Researcher: The target is the bacterial RNA-binding protein KhpA: MKEFLAYIIKNLVDRPEEVRIKEVQGTHTIIYELSVAKPDIGKIIGKEGRTIKAIRTLLVSVASRNNVRVSLEIMEEK

The starting binder is an antibody Fv: VH: QVQLVQSGAEVKKPGSSVKVSCKASGGTIKYTYIHWVRQAPGQGLEWIGRIILNNGKPNYNQKFKGRATITADKSTSTAYMELSSLRSEDTAVYYCARDKLGDDGFLAYWGQGTLVTVSS VL: QIQLTQSPSSLSASVGDRVTITCSASSSVNNLYWYQQKPGKAPKAWIYYTDILASGVPSRFSGSGSGTDYTLTISSLQPEDFATYYCQQSDDDLYTFGGGTKVEIK

Where does it sit?

Modeller: Across a helical patch and the neighbouring strands. Binder residues carry H: or L: for heavy or light chain, target residues have no prefix, and numbering is sequential along each chain. H:Y31 and H:L101 cover the hydrophobic surface around I41, I45 and I74, while CDR-L2 lies against T29, I31 and S71. Salt bridges reach E48, K53, R69, E73 and E76. All structures and effects here come from predicting and comparing interfaces, not from measurement.

Researcher: What happens with H:G27→N and H:G102→E?

Modeller: H:G27 grazes E76 and E77, and H:G102 in CDR-H3 hydrogen-bonds to R56 through its backbone. The variant underperforms badly in silico against the start, our reference. No reliable pose emerges. Glutamate may fit poorly near hydrophobic I45, I52 and I74, though either substitution could be responsible.

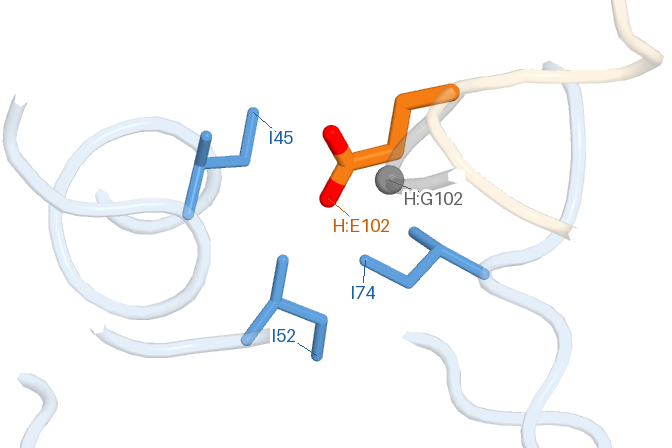
H:G102→E near I45, I52 and I74, with the old side chain gray, the new one orange and target residues blue. The close-ups each come from a single predicted structure, whose polar contacts are dashed; the discussion ignores those that don't recur across predictions.

Researcher: And H:G102→I with L:T50→E?

Modeller: The glycine has its backbone bond to R56, and L:T50 only brushes R69. This is a far poorer predicted binder, with no dependable placement. Since both charged and hydrophobic replacements accompany large losses, H:102 may lack room for a side chain, but neither is tested alone.

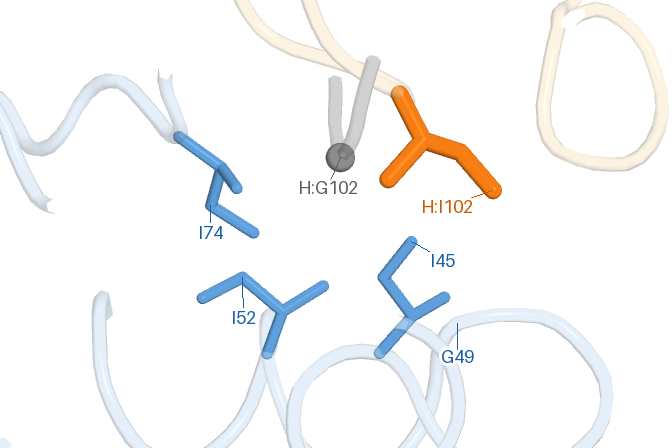
H:G102→I beside I45, G49, I52 and I74.

Researcher: What about H:L101→D and L:N31→Y?

Modeller: H:L101 rests against I45, I74 and E76, its backbone bonding to E76. L:N31 in CDR-L1 skims R69. The pair is predicted to be very harmful, and the binding geometry is uncertain. Putting a charge into a hydrophobic patch beside an acid is a plausible cause.

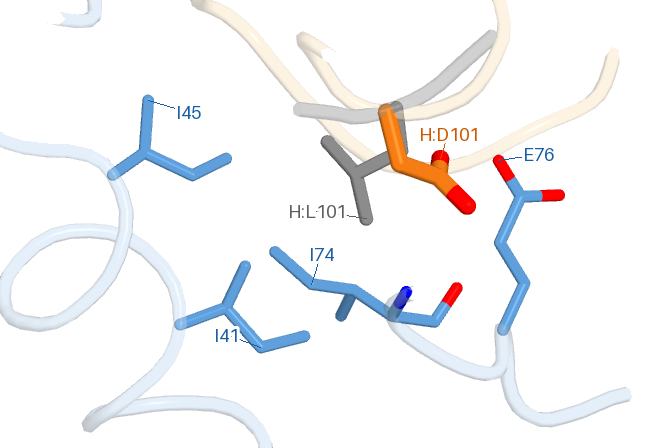
H:L101→D among I41, I45, I74 and E76.

Researcher: How do H:K100→H and L:Y48→N fare?

Modeller: Both original residues lie against E73, the CDR-H3 lysine forming a salt bridge and the framework tyrosine a hydrogen bond. The variant is predicted to bind more weakly. Histidine hydrogen-bonds to E73, asparagine hardly reaches it, and L:Y49 loses its bond to R56. New CDR-L2 contacts around T27 apparently cannot offset a looser hold on E73, as histidine is mostly uncharged.

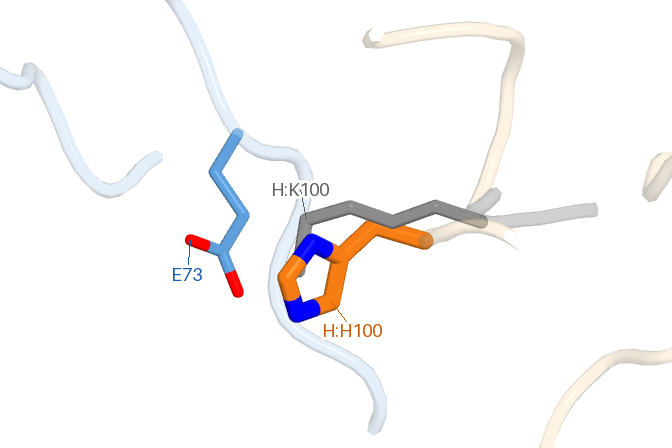
H:K100→H next to E73.

Researcher: Take H:K100→Y with L:L32→I.

Modeller: The lysine pairs with E73, whereas L:L32 has no lasting target contact. The predicted effect is strongly negative. Without a trustworthy pose, I can only suspect the lost charge pairing or a change in how L:32 supports the loops.

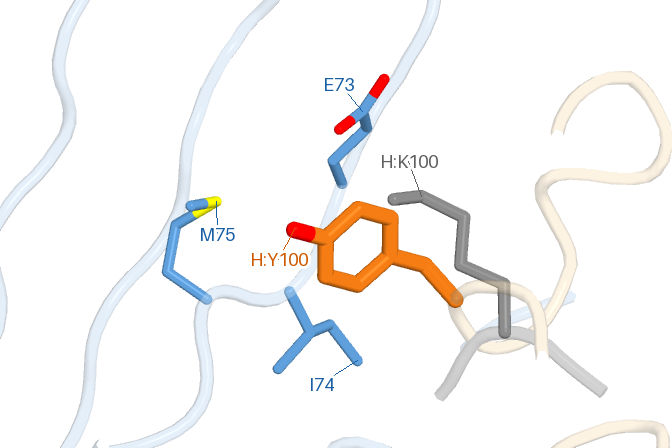
H:K100→Y with E73, I74 and M75.

Researcher: What do H:N55→G and H:R98→Y do?

Modeller: H:N55 in CDR-H2 makes no steady contact, while H:R98 at the base of CDR-H3 forms a salt bridge with E76. The variant is predicted to bind far more weakly, so the start remains the reference. Its placement is unresolved, but tyrosine cannot supply the positive charge that probably suits E76.

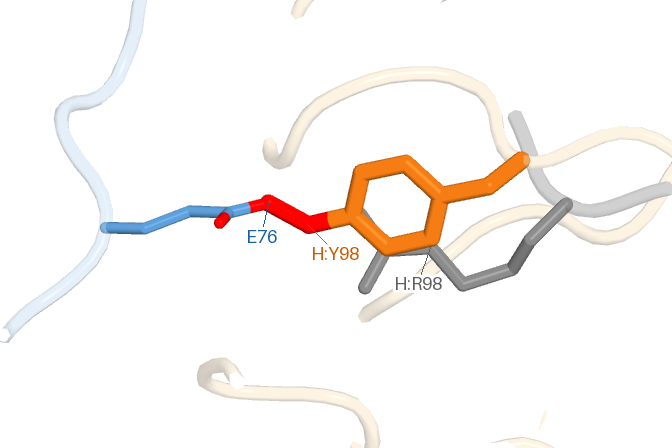
H:R98→Y beside E76.

Researcher: And H:D103→S with H:F106→Y?

Modeller: Both lie in CDR-H3, where the aspartate just reaches R56 and the phenylalanine has no stable target partner. This variant outperforms the start in silico and becomes the reference. Serine settles against E73, and tyrosine hydrogen-bonds to it. H:L101 gains a backbone-to-backbone bond with I74, although the H:D104 bridge to K53 and the L:Y48 bond to E73 disappear. Removing a negative charge and adding a hydroxyl near E73 could both help; their shares cannot be separated.

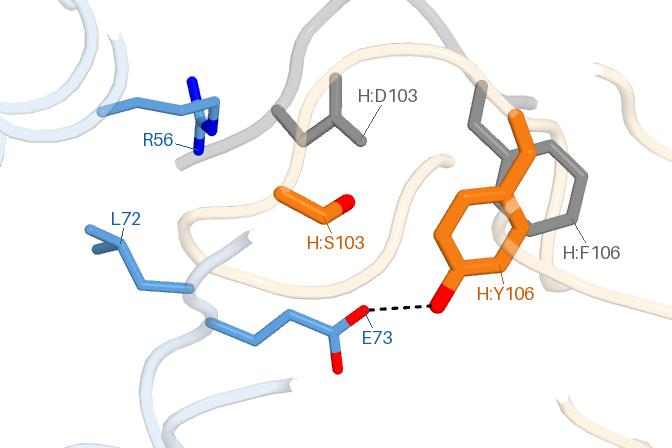
H:D103→S and H:F106→Y with R56, L72 and E73.

Researcher: What if those positions change again, to H:S103→W and H:Y106→N?

Modeller: Serine and tyrosine both engage E73, and replacing them is predicted to be harmful. Tryptophan lies against E48 and G49 instead, the shorter asparagine makes no persistent contact, and L:D51 loses its bridge to R69. Withdrawing from E73 probably contributes.

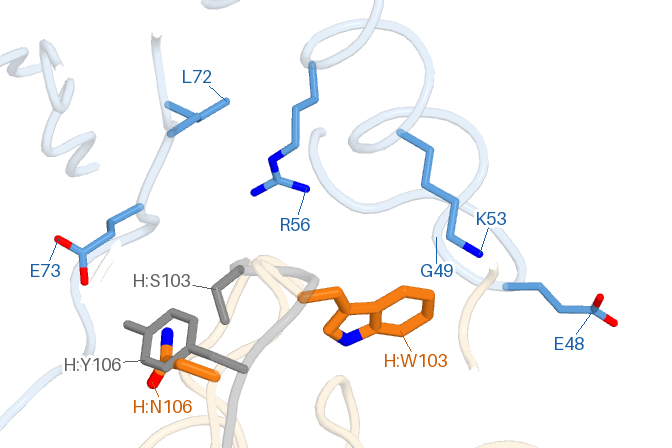
H:S103→W and H:Y106→N amid E48, G49, K53, R56 and E73.

Researcher: How about H:K100→R and H:D104→E?

Modeller: In the reference, H:K100 bridges to E73 and H:D104 only grazes K53 and R56. The result is a poorer predicted binder. Arginine keeps the E73 bridge and glutamate adds one to R56, but H:K57 loses its bridge to E48. The longer side chains may shift the fit despite conserving charge.

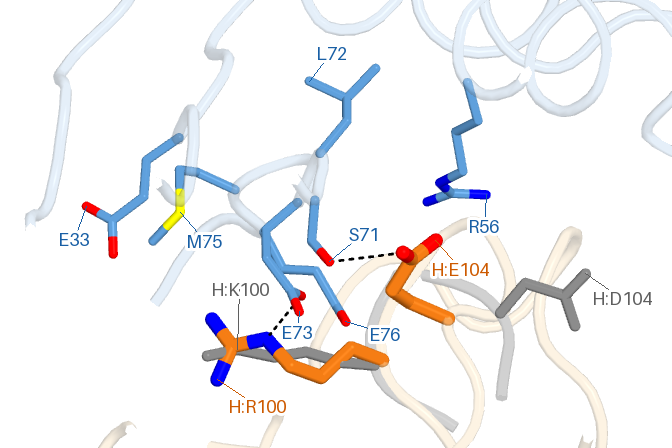
H:K100→R and H:D104→E near E33, R56, E73 and E76.

Researcher: What comes of H:K57→L and H:S103→G?

Modeller: H:K57 in CDR-H2 pairs with E48, and H:S103 leans on E73. The predicted effect is negative. Leucine touches E48 without complementing its charge, glycine leaves E73, and H:L101 loses its backbone bonds to I74 and E76. A more flexible CDR-H3, the missing salt bridge, or both could explain it.

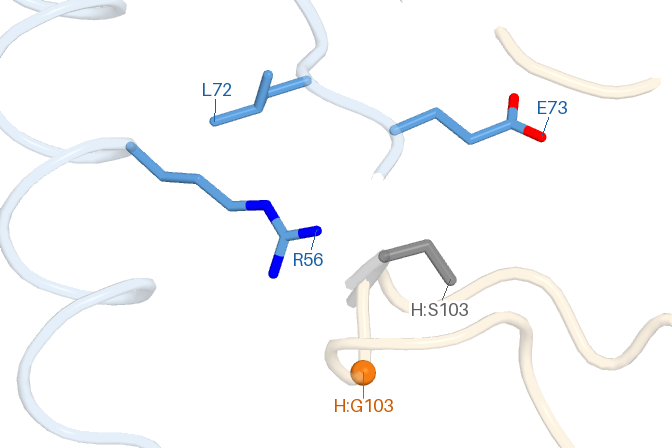
H:S103→G with R56, L72 and E73.

Researcher: And H:L101→W with H:Y106→T?

Modeller: The leucine nestles against I41, I74 and E76, with backbone bonds to I74 and E76, while the tyrosine bonds to E73. This variant underperforms severely in silico and yields no credible pose. Tryptophan may be too bulky for the patch, and threonine too short to reach E73.

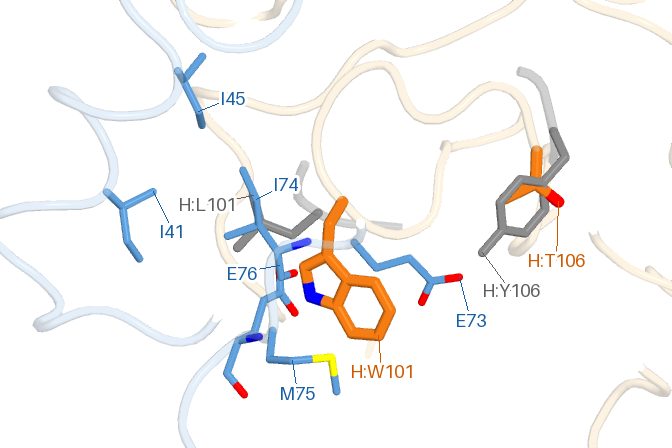
H:L101→W and H:Y106→T near I41, I45, E73, I74 and E76.

Researcher: What about H:N54→Q and L:I52→V?

Modeller: H:N54 in CDR-H2 has no regular partner, and L:I52 in CDR-L2 covers T29 and I31. The pair is predicted to be helpful and joins the reference. Glutamine hydrogen-bonds to the backbone of G46 and E48 and lies along K47, while H:I52 and H:N55 gain contacts with E48. Valine keeps the isoleucine's partners, though the L:D51 bridge to R69 goes. Glutamine's extra reach is an appealing explanation, but valine may contribute too.

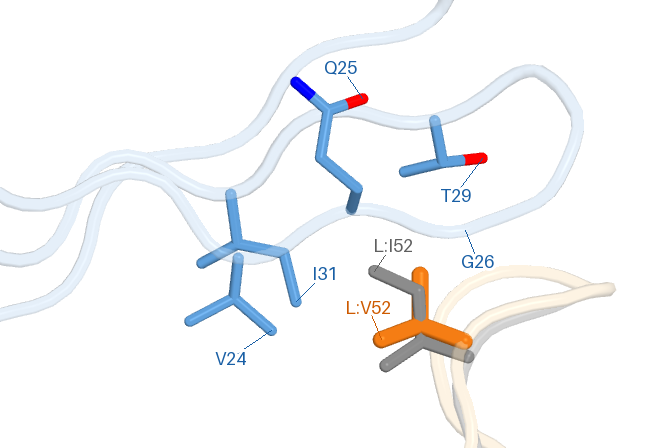
L:I52→V beside V24, Q25, G26, T29 and I31.

Researcher: How do H:I52→S and H:N55→S compare?

Modeller: Both CDR-H2 residues press against E48, and the asparagine also hydrogen-bonds to it. The variant is predicted to bind more tightly and becomes the reference. Yet H:S52 has no consistent contact, and H:S55 scarcely meets E48. Elsewhere, L:Y49 regains contact with E73 and L:D51 its bridge to R69. The local contacts don't explain the gain; smaller residues perhaps let the whole Fv settle better.

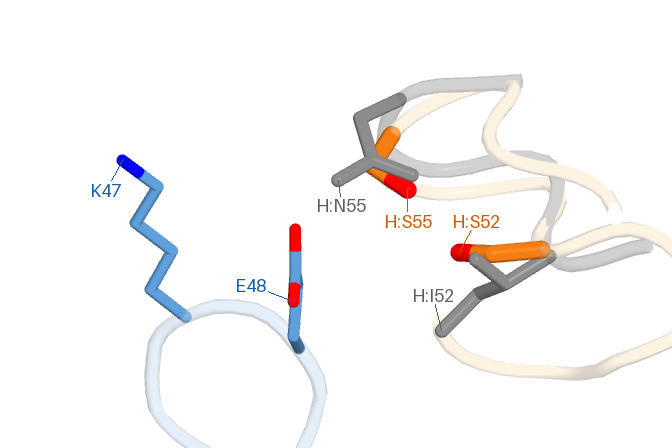
H:I52→S and H:N55→S near K47 and E48.

Researcher: What happens with H:K100→Y and L:D93→G?

Modeller: The lysine now bridges to E33 and E73, and L:D93 in CDR-L3 pairs with K53. The variant underperforms in silico. Tyrosine, in a defined pose this time, bonds to the I74 backbone and rests on E76, while glycine loses hold of K53. H:L101 also gives up its I41 contact and I74 backbone bond. New hydrogen bonds seem not to repay these losses and the missing salt bridges.

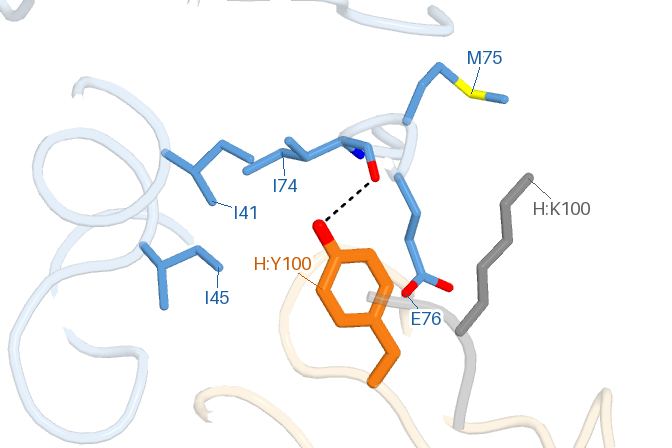
H:K100→Y near I41, I45, I74, M75 and E76, with the old binder laid onto the new pose.

Researcher: And H:T28→E with H:D104→L?

Modeller: H:T28 in CDR-H1 bonds to E76 through its backbone, and H:D104 lies against R56. This is a much poorer predicted binder. Both contacts survive, and glutamate even adds a salt bridge to K38 and touches I41. However, H:K100 loses E33, and H:S103 and H:Y106 no longer sit snugly against E73. Removing the acid beside R56 may unsettle CDR-H3, though the contacts hardly explain so large a loss.

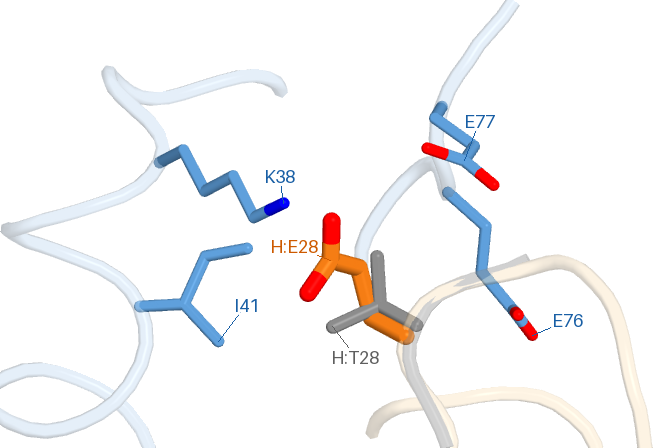
H:T28→E with K38, I41, E76 and E77.

Researcher: Which design is best overall?

Modeller: The reference carrying H:I52→S, H:N54→Q, H:N55→S, H:D103→S, H:F106→Y and L:I52→V. It is a far better predicted binder than the start, with a confidently modelled interface: VH: QVQLVQSGAEVKKPGSSVKVSCKASGGTIKYTYIHWVRQAPGQGLEWIGRISLQSGKPNYNQKFKGRATITADKSTSTAYMELSSLRSEDTAVYYCARDKLGSDGYLAYWGQGTLVTVSS VL: QIQLTQSPSSLSASVGDRVTITCSASSSVNNLYWYQQKPGKAPKAWIYYTDVLASGVPSRFSGSGSGTDYTLTISSLQPEDFATYYCQQSDDDLYTFGGGTKVEIK

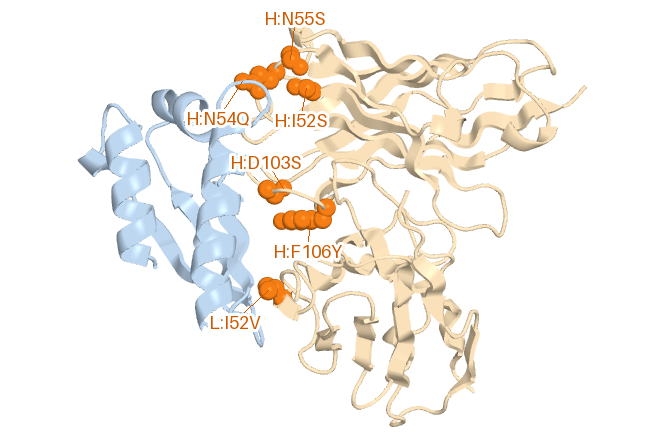
The whole final complex, with the target pale blue, the binder pale orange and side chains that differ from the start as orange spheres.

Researcher: So what does this target want from a binder?

Modeller: The predictions favor a hydrophobic centre ringed by matching charges. H:Y31 and the medium-sized H:L101 cover I41 and I45, the leucine's backbone bonds to I74 and E76, and glycine follows at H:102. Positive H:R98 and H:K100 meet E76, E73 and E33, while acidic L:D51 and L:D93 meet R69 and K53. Uncharged, hydroxyl-bearing H:S103, H:Y106 and L:Y49 surround E73, and L:V52 covers T29 and I31. In CDR-H2, the favored arrangement is a glutamine at H:54 reaching the target's loop backbone, with small serines nearby.

Because substitutions come in pairs, these preferences are inferences. The predictions argue against a side chain at H:102, an acid or great bulk at H:101, and replacing H:R98, H:K100 or H:D104. They also discourage gaining a peripheral salt bridge at the expense of the contacts around E73.